The target was an HTH iclR-type domain-containing protein from Phenylobacterium.

Target sequence: MSTSVDQVLRDNYGRVAKDLIAPMLDLVTEAHRTFGGDIEKFHIILLIGLRTVEHRDAAAIDFKAIEAGQLTELPSLATNVKSIAASTGIPEETARRKVRALVREGWIARTGNVLTYTAKAAHDLTCMRRALIRVATQNHRTVERLLKACETA

Starting minibinder sequence: GEEFKEALERLKEAYEKAEKEGKSEALMEKMEKALSKMHNIKFNGGSEEAKQKAIERANYLVELAASQ

Structure prediction before any mutation:
């Protein structure tokens, strides 16, 4: 019977916990720096950014071009303040205030009642995207090393 | 230009003030739409005509917000 990665991690949590927690801590620290400690703004913009990458055309998004400040538009699945509040658990009045701050910054665009993630946000939040990628690469390394160690035991 | 950047900053300031003063949702939505347009022009570029129209719209909304 093959051993799943999930089971190996559970069985060896104490051995890898530091390697699993550290990159998550780095991501949270980067979010704190980026949003001035306003974790609710981070939560909201992450949700709206997810709507962008859930679009069927998301695989064609050239994030390297966006990071370089080149002109582009992003596909997006529409969202609104009420849906954001329901999804995040943030009270609707608070979510509205946070969204307004993000619109003022230019990170979220409003067209009618529809809220979308902007190319400016994708550019300005490059460090956040890179931190997300580092979590993925570190987790891959942790799992790879753990599986190798378990093979020799 | 510099006129466009100044108009955008005035609109940002007016928008924040309007929110703190509890201005109508209709006004807030108009200001948000104008902000989004100006940010898009700044980031992606726009014709001089589009920039001038955006400046005029921003100035109008700043004055409208102050008058309510």
């Amino acid at each position: 019977m093959s051993t799943s990665v999930d089971q190996v991690l559970r069985d060896n949590y104490g051995r890898v916990a530091k390697d699993l927690i550290a990159p998550m801590l780095d991501l949270v620290t980067e979010a704190h720096r980026t949003f001035g400690g306003d974790i609710e703004k981070f939560h909201i913009i992450l949700l709206i950014g997810l709507r962008t990458v859930e679009h069927r055309d998301a695989a064609a998004i050239d994030f390297k071009a966006i990071e370089a400040g080149q002109l582009t538009e992003l596909p997006s699945l529409a969202t609104n303040v009420k849906s954001i509040a329901a999804s995040t658990g943030i009270p609707e009045e608070t979510a509205r205030r946070k969204v307004r701050a993000l619109v003022r910054e230019g990170w979220i665009a409003r067209t009618g009642n529809v809220l979308t993630y902007t190319a400016k946000a994708a550019h300005d939040l490059t460090c956040m995207r890179r931190a997300l990628i580092r979590v993925a690469t570190q987790n891959h390394r942790t799992v790879e090393r753990l599986l190798k160690a378990c093979e020799t035991a | 230009g510099e006129e466009f950047k100044e108009a955008l900053e005035r609109l940002k300031e007016a928008y924040e003030k309007a929110e703190k003063e509890g201005k109508s949702e209709a006004l807030m939505e108009k200001m948000e739409k104008a902000l989004s347009k100006m940010h898009n022009i700044k980031f992606n570029g726009g014709s001089e005509e589009a920039k001038q129209k955006a400046i005029e719209r921003a100035n109008y909304l700043v004055e409208l917000a102050a008058s309510q």

All structures and binding outcomes described here were predicted computationally, and none was measured.

## Trial 1: positions 36 and 63

With binder Ser36 changed to Thr and Glu63 to Ala, predicted binding to the target was better. In the second helix, Thr36 rested against target Ala109 as serine had, but lacked its hydrogen bond to the target Arg110 backbone. Position 63, in the third helix, made no lasting contact in either form. The contacts did not explain the gain, and the variant became the current lead.

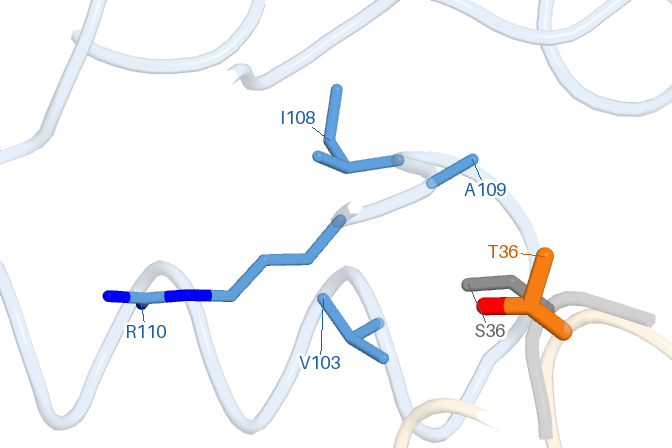
Ser36 to Thr near target Ala109 and Arg110, with the old side chain gray, the new one orange and target residues blue. Throughout, dashed lines are the polar contacts of just the one model drawn; the text follows the consensus of the predictions, so the two can differ.

## Trial 2: positions 19 and 32

The variant carrying Glu19 to Lys and Glu32 to Lys was predicted to bind far less strongly than the current lead. Glu19, in the first helix, had formed a salt bridge with target Arg100, while Glu32, in the second, had bridged target Arg100 and Arg110. No reliable complex was obtained, plausibly because both charge reversals turned attraction into repulsion.

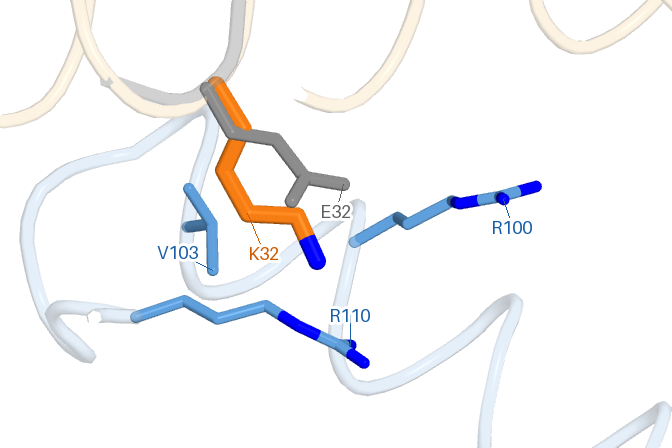
Glu32 to Lys, overlaid on the earlier pose, with target Arg100, Val103 and Arg110.

## Trial 3: positions 28 and 43

Met28 to Leu and Phe43 to Asp were assessed together, and the predicted verdict was a large loss. In the second helix, Met28 had lain against target Arg100, and Phe43 against target Ala119, Lys120 and His123. The variant had no well-defined placement. A small, charged aspartate probably could not replace the ring's nonpolar surface, although the branched leucine may also have fitted poorly.

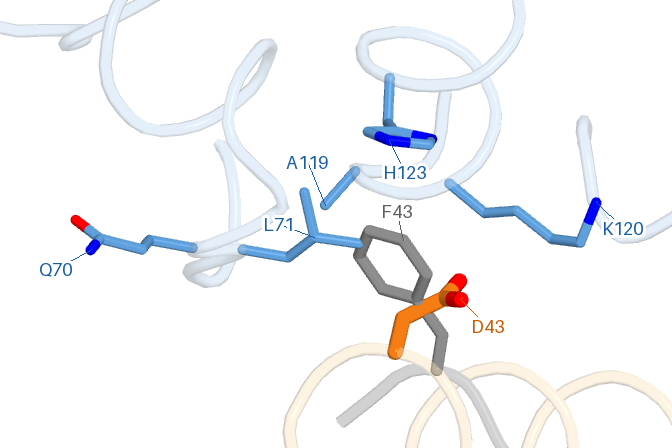
Phe43 to Asp beside target Ala119, Lys120 and His123.

## Trial 4: positions 25 and 39

Computed affinity after Glu25 to Asp and His39 to Asn stood far below that of the current lead. Both sites lay in the second helix, where Glu25 had paired with target Arg100 and His39 had hydrogen-bonded to the backbone of target Arg104 and Gly106. The binding mode became uncertain. Both replacements were polar but shorter, suggesting that reach mattered at one or both sites.

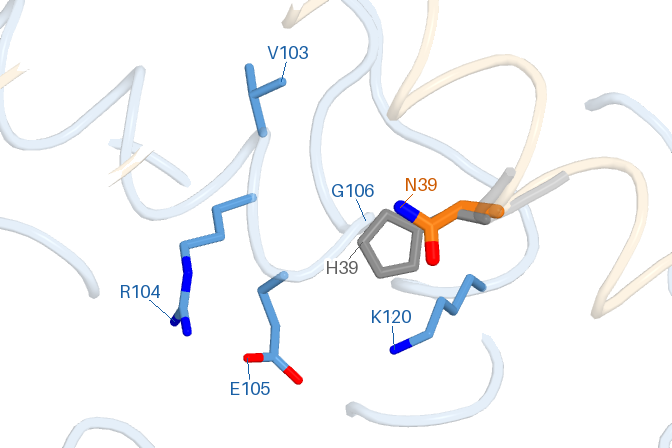
His39 to Asn near target Arg104, Glu105 and Gly106.

## Trial 5: positions 29 and 33

Under Glu29 to Trp and Lys33 to Glu, modelled binding was far better. Neither original residue, both in the second helix, had engaged the target consistently. Trp29 now lay against target Arg110, Gly112 and Asn113, while Glu33 contacted Arg110 and hydrogen-bonded to the Gly112 backbone. A broad indole ring and an acid in place of a base plausibly suited this arginine and its neighboring loop, though their contributions could not be separated.

Elsewhere, binder Glu25 gained a salt bridge with target Arg96, and Thr36 gained a hydrogen bond to the target Arg110 backbone. The charge of binder Lys12 no longer sat close to that of target Arg104, and binder Glu16 stopped packing against that arginine while keeping its salt bridge. This variant became the current lead.

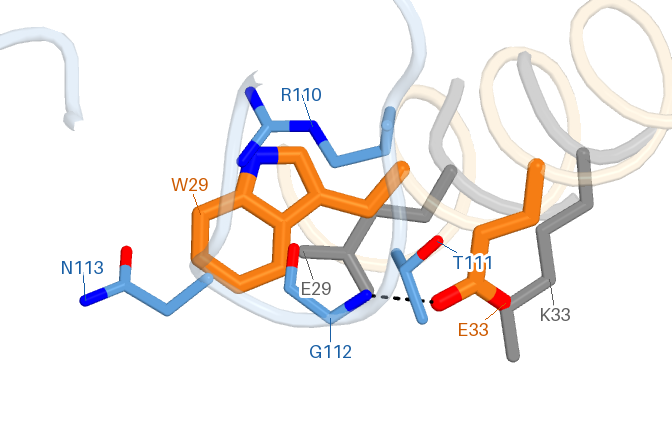
Glu29 to Trp and Lys33 to Glu beside target Arg110, Thr111, Gly112 and Asn113.

## Trial 6: positions 19 and 28

The variant with Glu19 to His and Met28 to Phe was expected to bind far more weakly than the current lead. Both original side chains had packed against target Arg100, and the variant could not be placed with confidence. Histidine removed the negative charge that had paired with the arginine, and a rigid phenyl ring may have accommodated it less well than methionine.

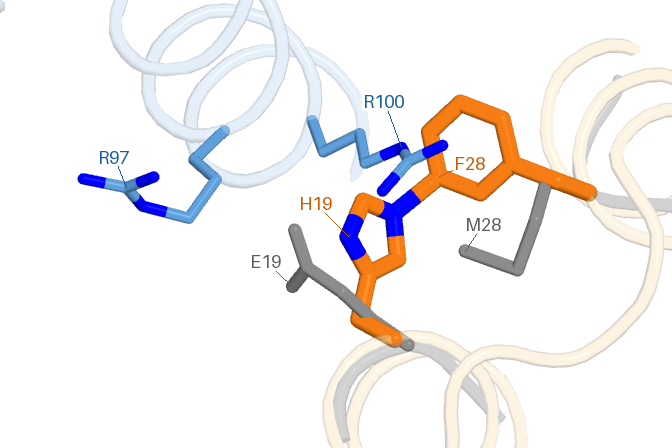
Glu19 to His and Met28 to Phe, overlaid on the earlier pose, with target Arg97 and Arg100.

## Trial 7: positions 26 and 43

For Ala26 to Glu with Phe43 to Tyr, the computed verdict was a loss. Position 26, in the second helix, formed no persistent contact before or after, and Tyr43 met the same target residues as phenylalanine: Ala119, Lys120 and His123. The added hydroxyl may have been unfavorable there, but the contacts did not reveal the cause. The current lead was retained.

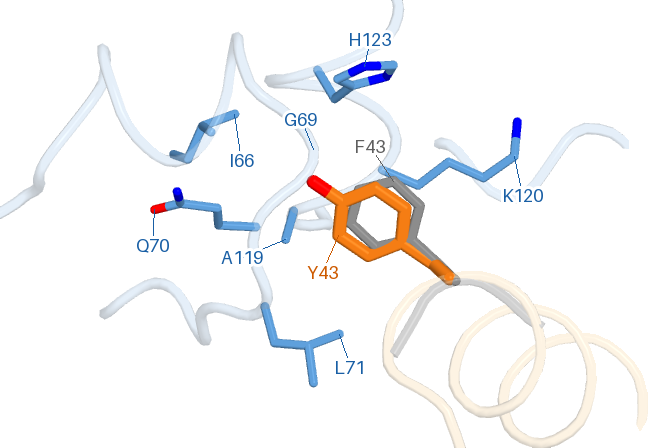
Phe43 to Tyr among target Leu71, Ala119, Lys120 and His123.

## Trial 8: positions 16 and 28

Predicted affinity after Glu16 to Arg and Met28 to Trp fell far below that of the current lead. Glu16, in the first helix, had formed a salt bridge with target Arg104, and Met28 had contacted target Arg100. No dependable pose emerged. Arginine facing arginine would be expected to repel, and tryptophan may have been too bulky for the methionine's place.

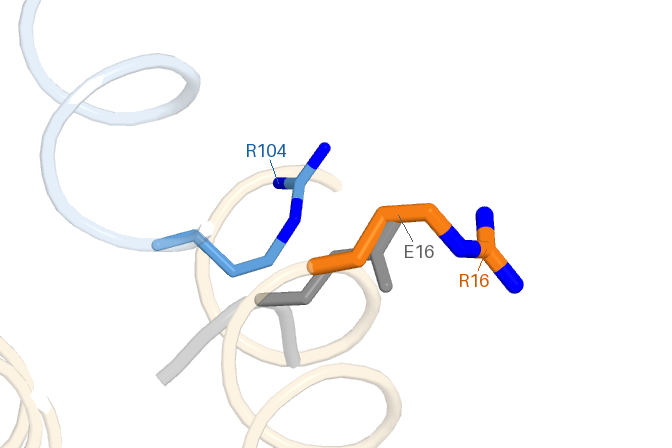
Glu16 to Arg next to target Arg104.

## Trial 9: positions 12 and 29

With Lys12 to Asp and Trp29 to Tyr, predicted binding was far worse. Lys12, in the first helix, had packed against target Arg104 and shared a backbone hydrogen bond with it, while Trp29 had covered target Arg110, Gly112 and Asn113. The complex was left unresolved, even though aspartate offered a charge complementary to Arg104. Lysine's long aliphatic chain, tryptophan's larger ring, or both may have been needed.

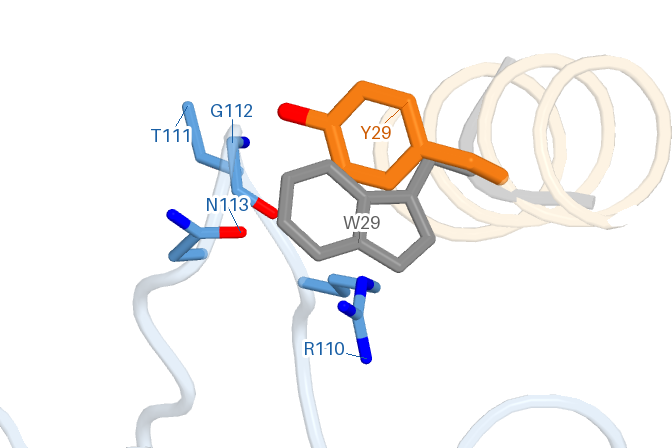
Trp29 to Tyr beside target Arg110, Gly112 and Asn113.

## Trial 10: positions 6 and 8

The variant bearing Glu6 to Lys and Leu8 to Phe bound far less strongly than the current lead in the prediction. Neither first-helix residue had made sustained contact with the target, yet no credible pose remained. The contacts offered no explanation, although disturbed packing within the binder or its more positive charge may have contributed.

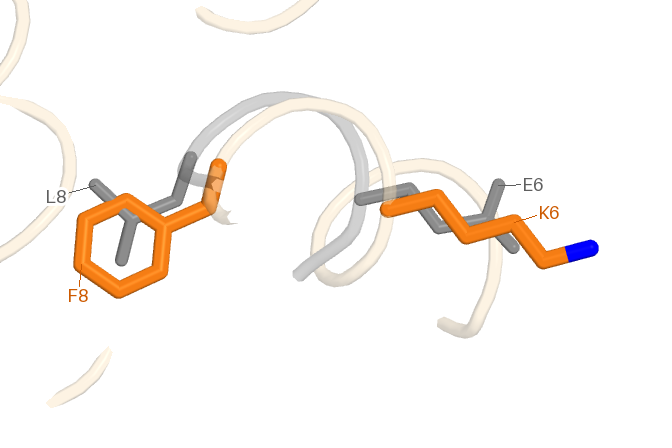
Glu6 to Lys and Leu8 to Phe, with no target residue close enough to be drawn.

## Trial 11: positions 33 and 35

Glu33 to Gln was combined with Leu35 to Phe, and the modelled verdict was a large loss. Glu33 had engaged target Arg110 and the Gly112 backbone, and Leu35, also in the second helix, had made a hydrophobic contact with target Val103. The variant's placement was unreliable. Glutamine could still form hydrogen bonds but lacked the negative charge, while phenylalanine may have crowded the valine.

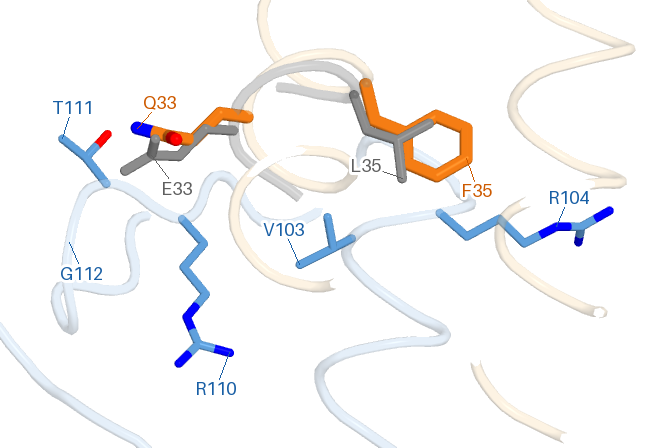
Glu33 to Gln and Leu35 to Phe with target Val103, Arg110 and Gly112.

## Trial 12: positions 28 and 29

After Met28 to Phe and Trp29 to Glu, expected affinity lay far below that of the current lead. Met28 had supported target Arg100, and the adjacent Trp29 had spanned target Arg110, Gly112 and Asn113. No convincing complex formed. Losing the indole probably cost packing, but earlier designs had adopted a defined pose with Glu29, so Phe28 may well have shared responsibility.

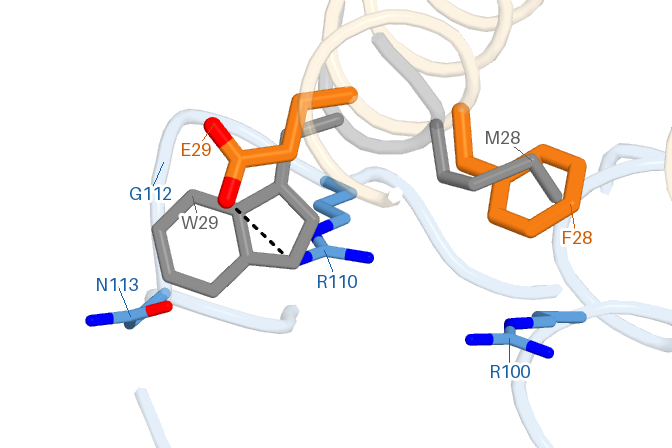
Met28 to Phe and Trp29 to Glu near target Arg100, Arg110, Gly112 and Asn113.

## Trial 13: positions 29 and 32

Under Trp29 to Glu and Glu32 to Asp, computed binding was far worse. Both original residues had contacted target Arg110, with Glu32 forming a salt bridge to it and also touching target Val103. The pose became indeterminate. Aspartate kept the charge but may have been too short to serve both partners, compounding the removal of the ring.

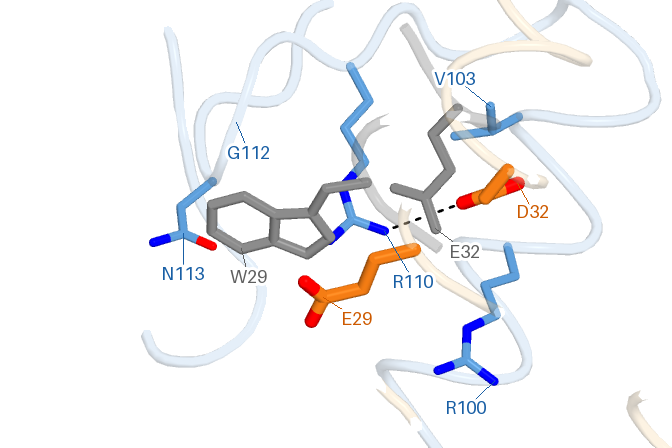
Trp29 to Glu and Glu32 to Asp with target Val103, Arg110, Gly112 and Asn113.

## Trial 14: positions 32 and 44

The variant with Glu32 to Val and Asn44 to Trp was predicted to bind much less strongly than the current lead. Valine could not reproduce the salt bridge from Glu32 to target Arg110. Asn44, in the second helix, had only grazed target Leu71 and Thr72. With no trustworthy pose, it was unclear whether tryptophan clashed with that loop or the missing acid accounted for the decline.

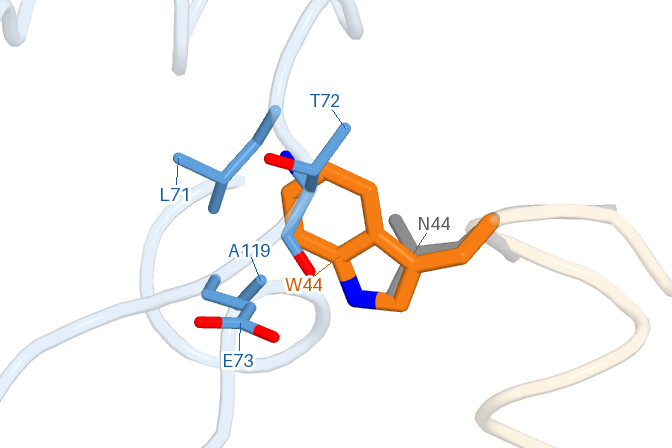
Asn44 to Trp, overlaid on the earlier pose, near target Leu71, Thr72 and Glu73.

## Trial 15: positions 16 and 19

For Glu16 to Gln together with Glu19 to Leu, the predicted verdict was a large loss. These first-helix glutamates had formed salt bridges with target Arg104 and Arg100, respectively, and the variant found no clear binding mode. Since neither replacement was positive, the result suggested that merely removing the acids was costly.

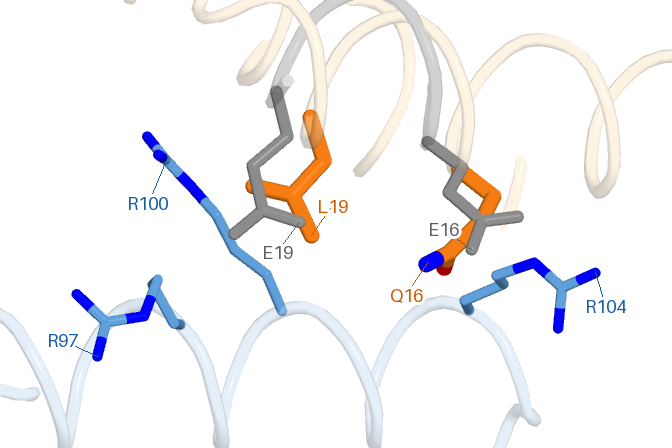
Glu16 to Gln and Glu19 to Leu facing target Arg97, Arg100 and Arg104.

## Trial 16: positions 19 and 28

Modelled affinity after Glu19 to Arg and Met28 to Gln stood far below that of the current lead. The pair had flanked target Arg100, and the variant could not be positioned reliably. Like the other replacements for Glu19, arginine lacked the complementary charge. Glutamine approximated methionine in length, but its polar amide was probably a poorer packing partner.

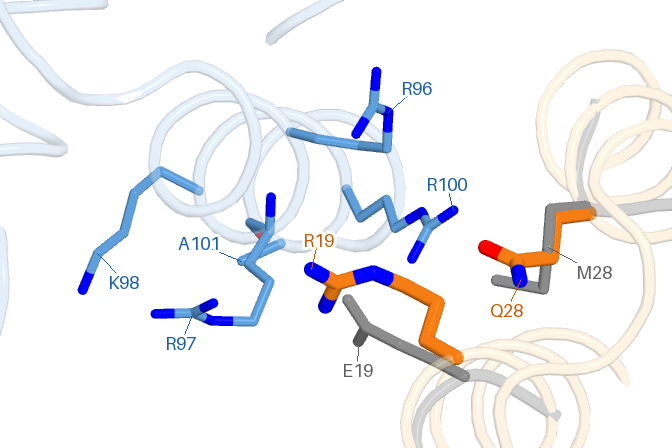
Glu19 to Arg and Met28 to Gln, overlaid on the earlier pose, near target Arg96, Arg97 and Arg100.

## Trial 17: positions 12 and 16

With Lys12 to Tyr and Glu16 to Ile, binding was predicted to be far worse. Both original residues had engaged target Arg104, and no secure pose survived their replacement. Isoleucine could not form the salt bridge, and tyrosine may have been too rigid to follow the path of the lysine chain.

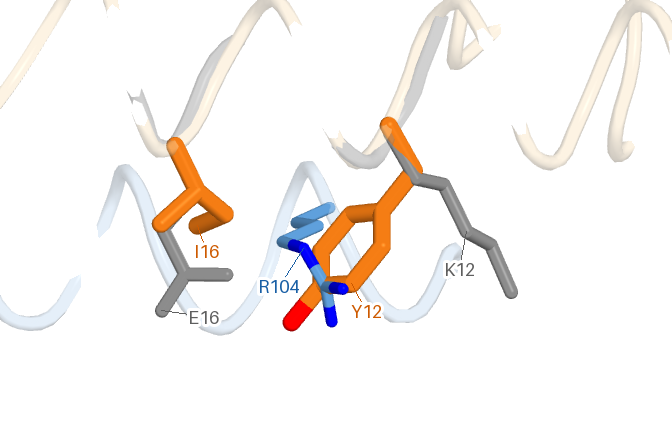
Lys12 to Tyr and Glu16 to Ile, overlaid on the earlier pose, with target Arg104.

## The final design and the target's preferences

The best design was that of trial 5, which carried Ser36 to Thr, Glu63 to Ala, Glu29 to Trp and Lys33 to Glu. Its interface was modelled with confidence, and it was predicted to bind far better than the starting design.

Final sequence: GEEFKEALERLKEAYEKAEKEGKSEALMWKMEEALTKMHNIKFNGGSEEAKQKAIERANYLVALAASQ

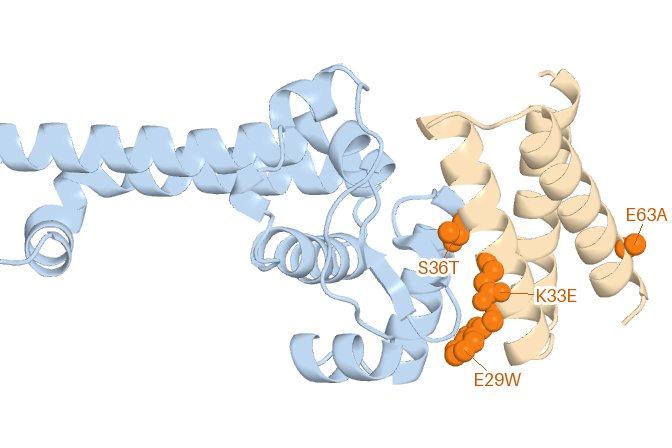
The final complex, with the target pale blue, the binder pale orange and side chains differing from the start shown as orange spheres.

Because substitutions came in pairs, preferences at individual positions remained inferences. The predictions favored glutamates facing the target's arginines: binder Glu16 for Arg104, Glu19 for Arg100, Glu25 for Arg96 and Arg100, and Glu32 and Glu33 for Arg110. They also favored a large aromatic residue, Trp29, against the target's Arg110 to Asn113 segment. Further packing came from binder Lys12 and Tyr15 at target Arg104, flexible Met28 at Arg100, Leu35 at Val103, and Phe43 at Ala119, Lys120 and His123. Binder Thr36 and His39 supplied hydrogen bonds to the target backbone.

The predictions disfavored variants that reversed, neutralized or shortened the interface glutamates, replaced Met28 or His39, shrank Trp29, or added polarity at position 43. Overall, they favored preserving these contacts while recruiting nearby positions that had not yet engaged the target.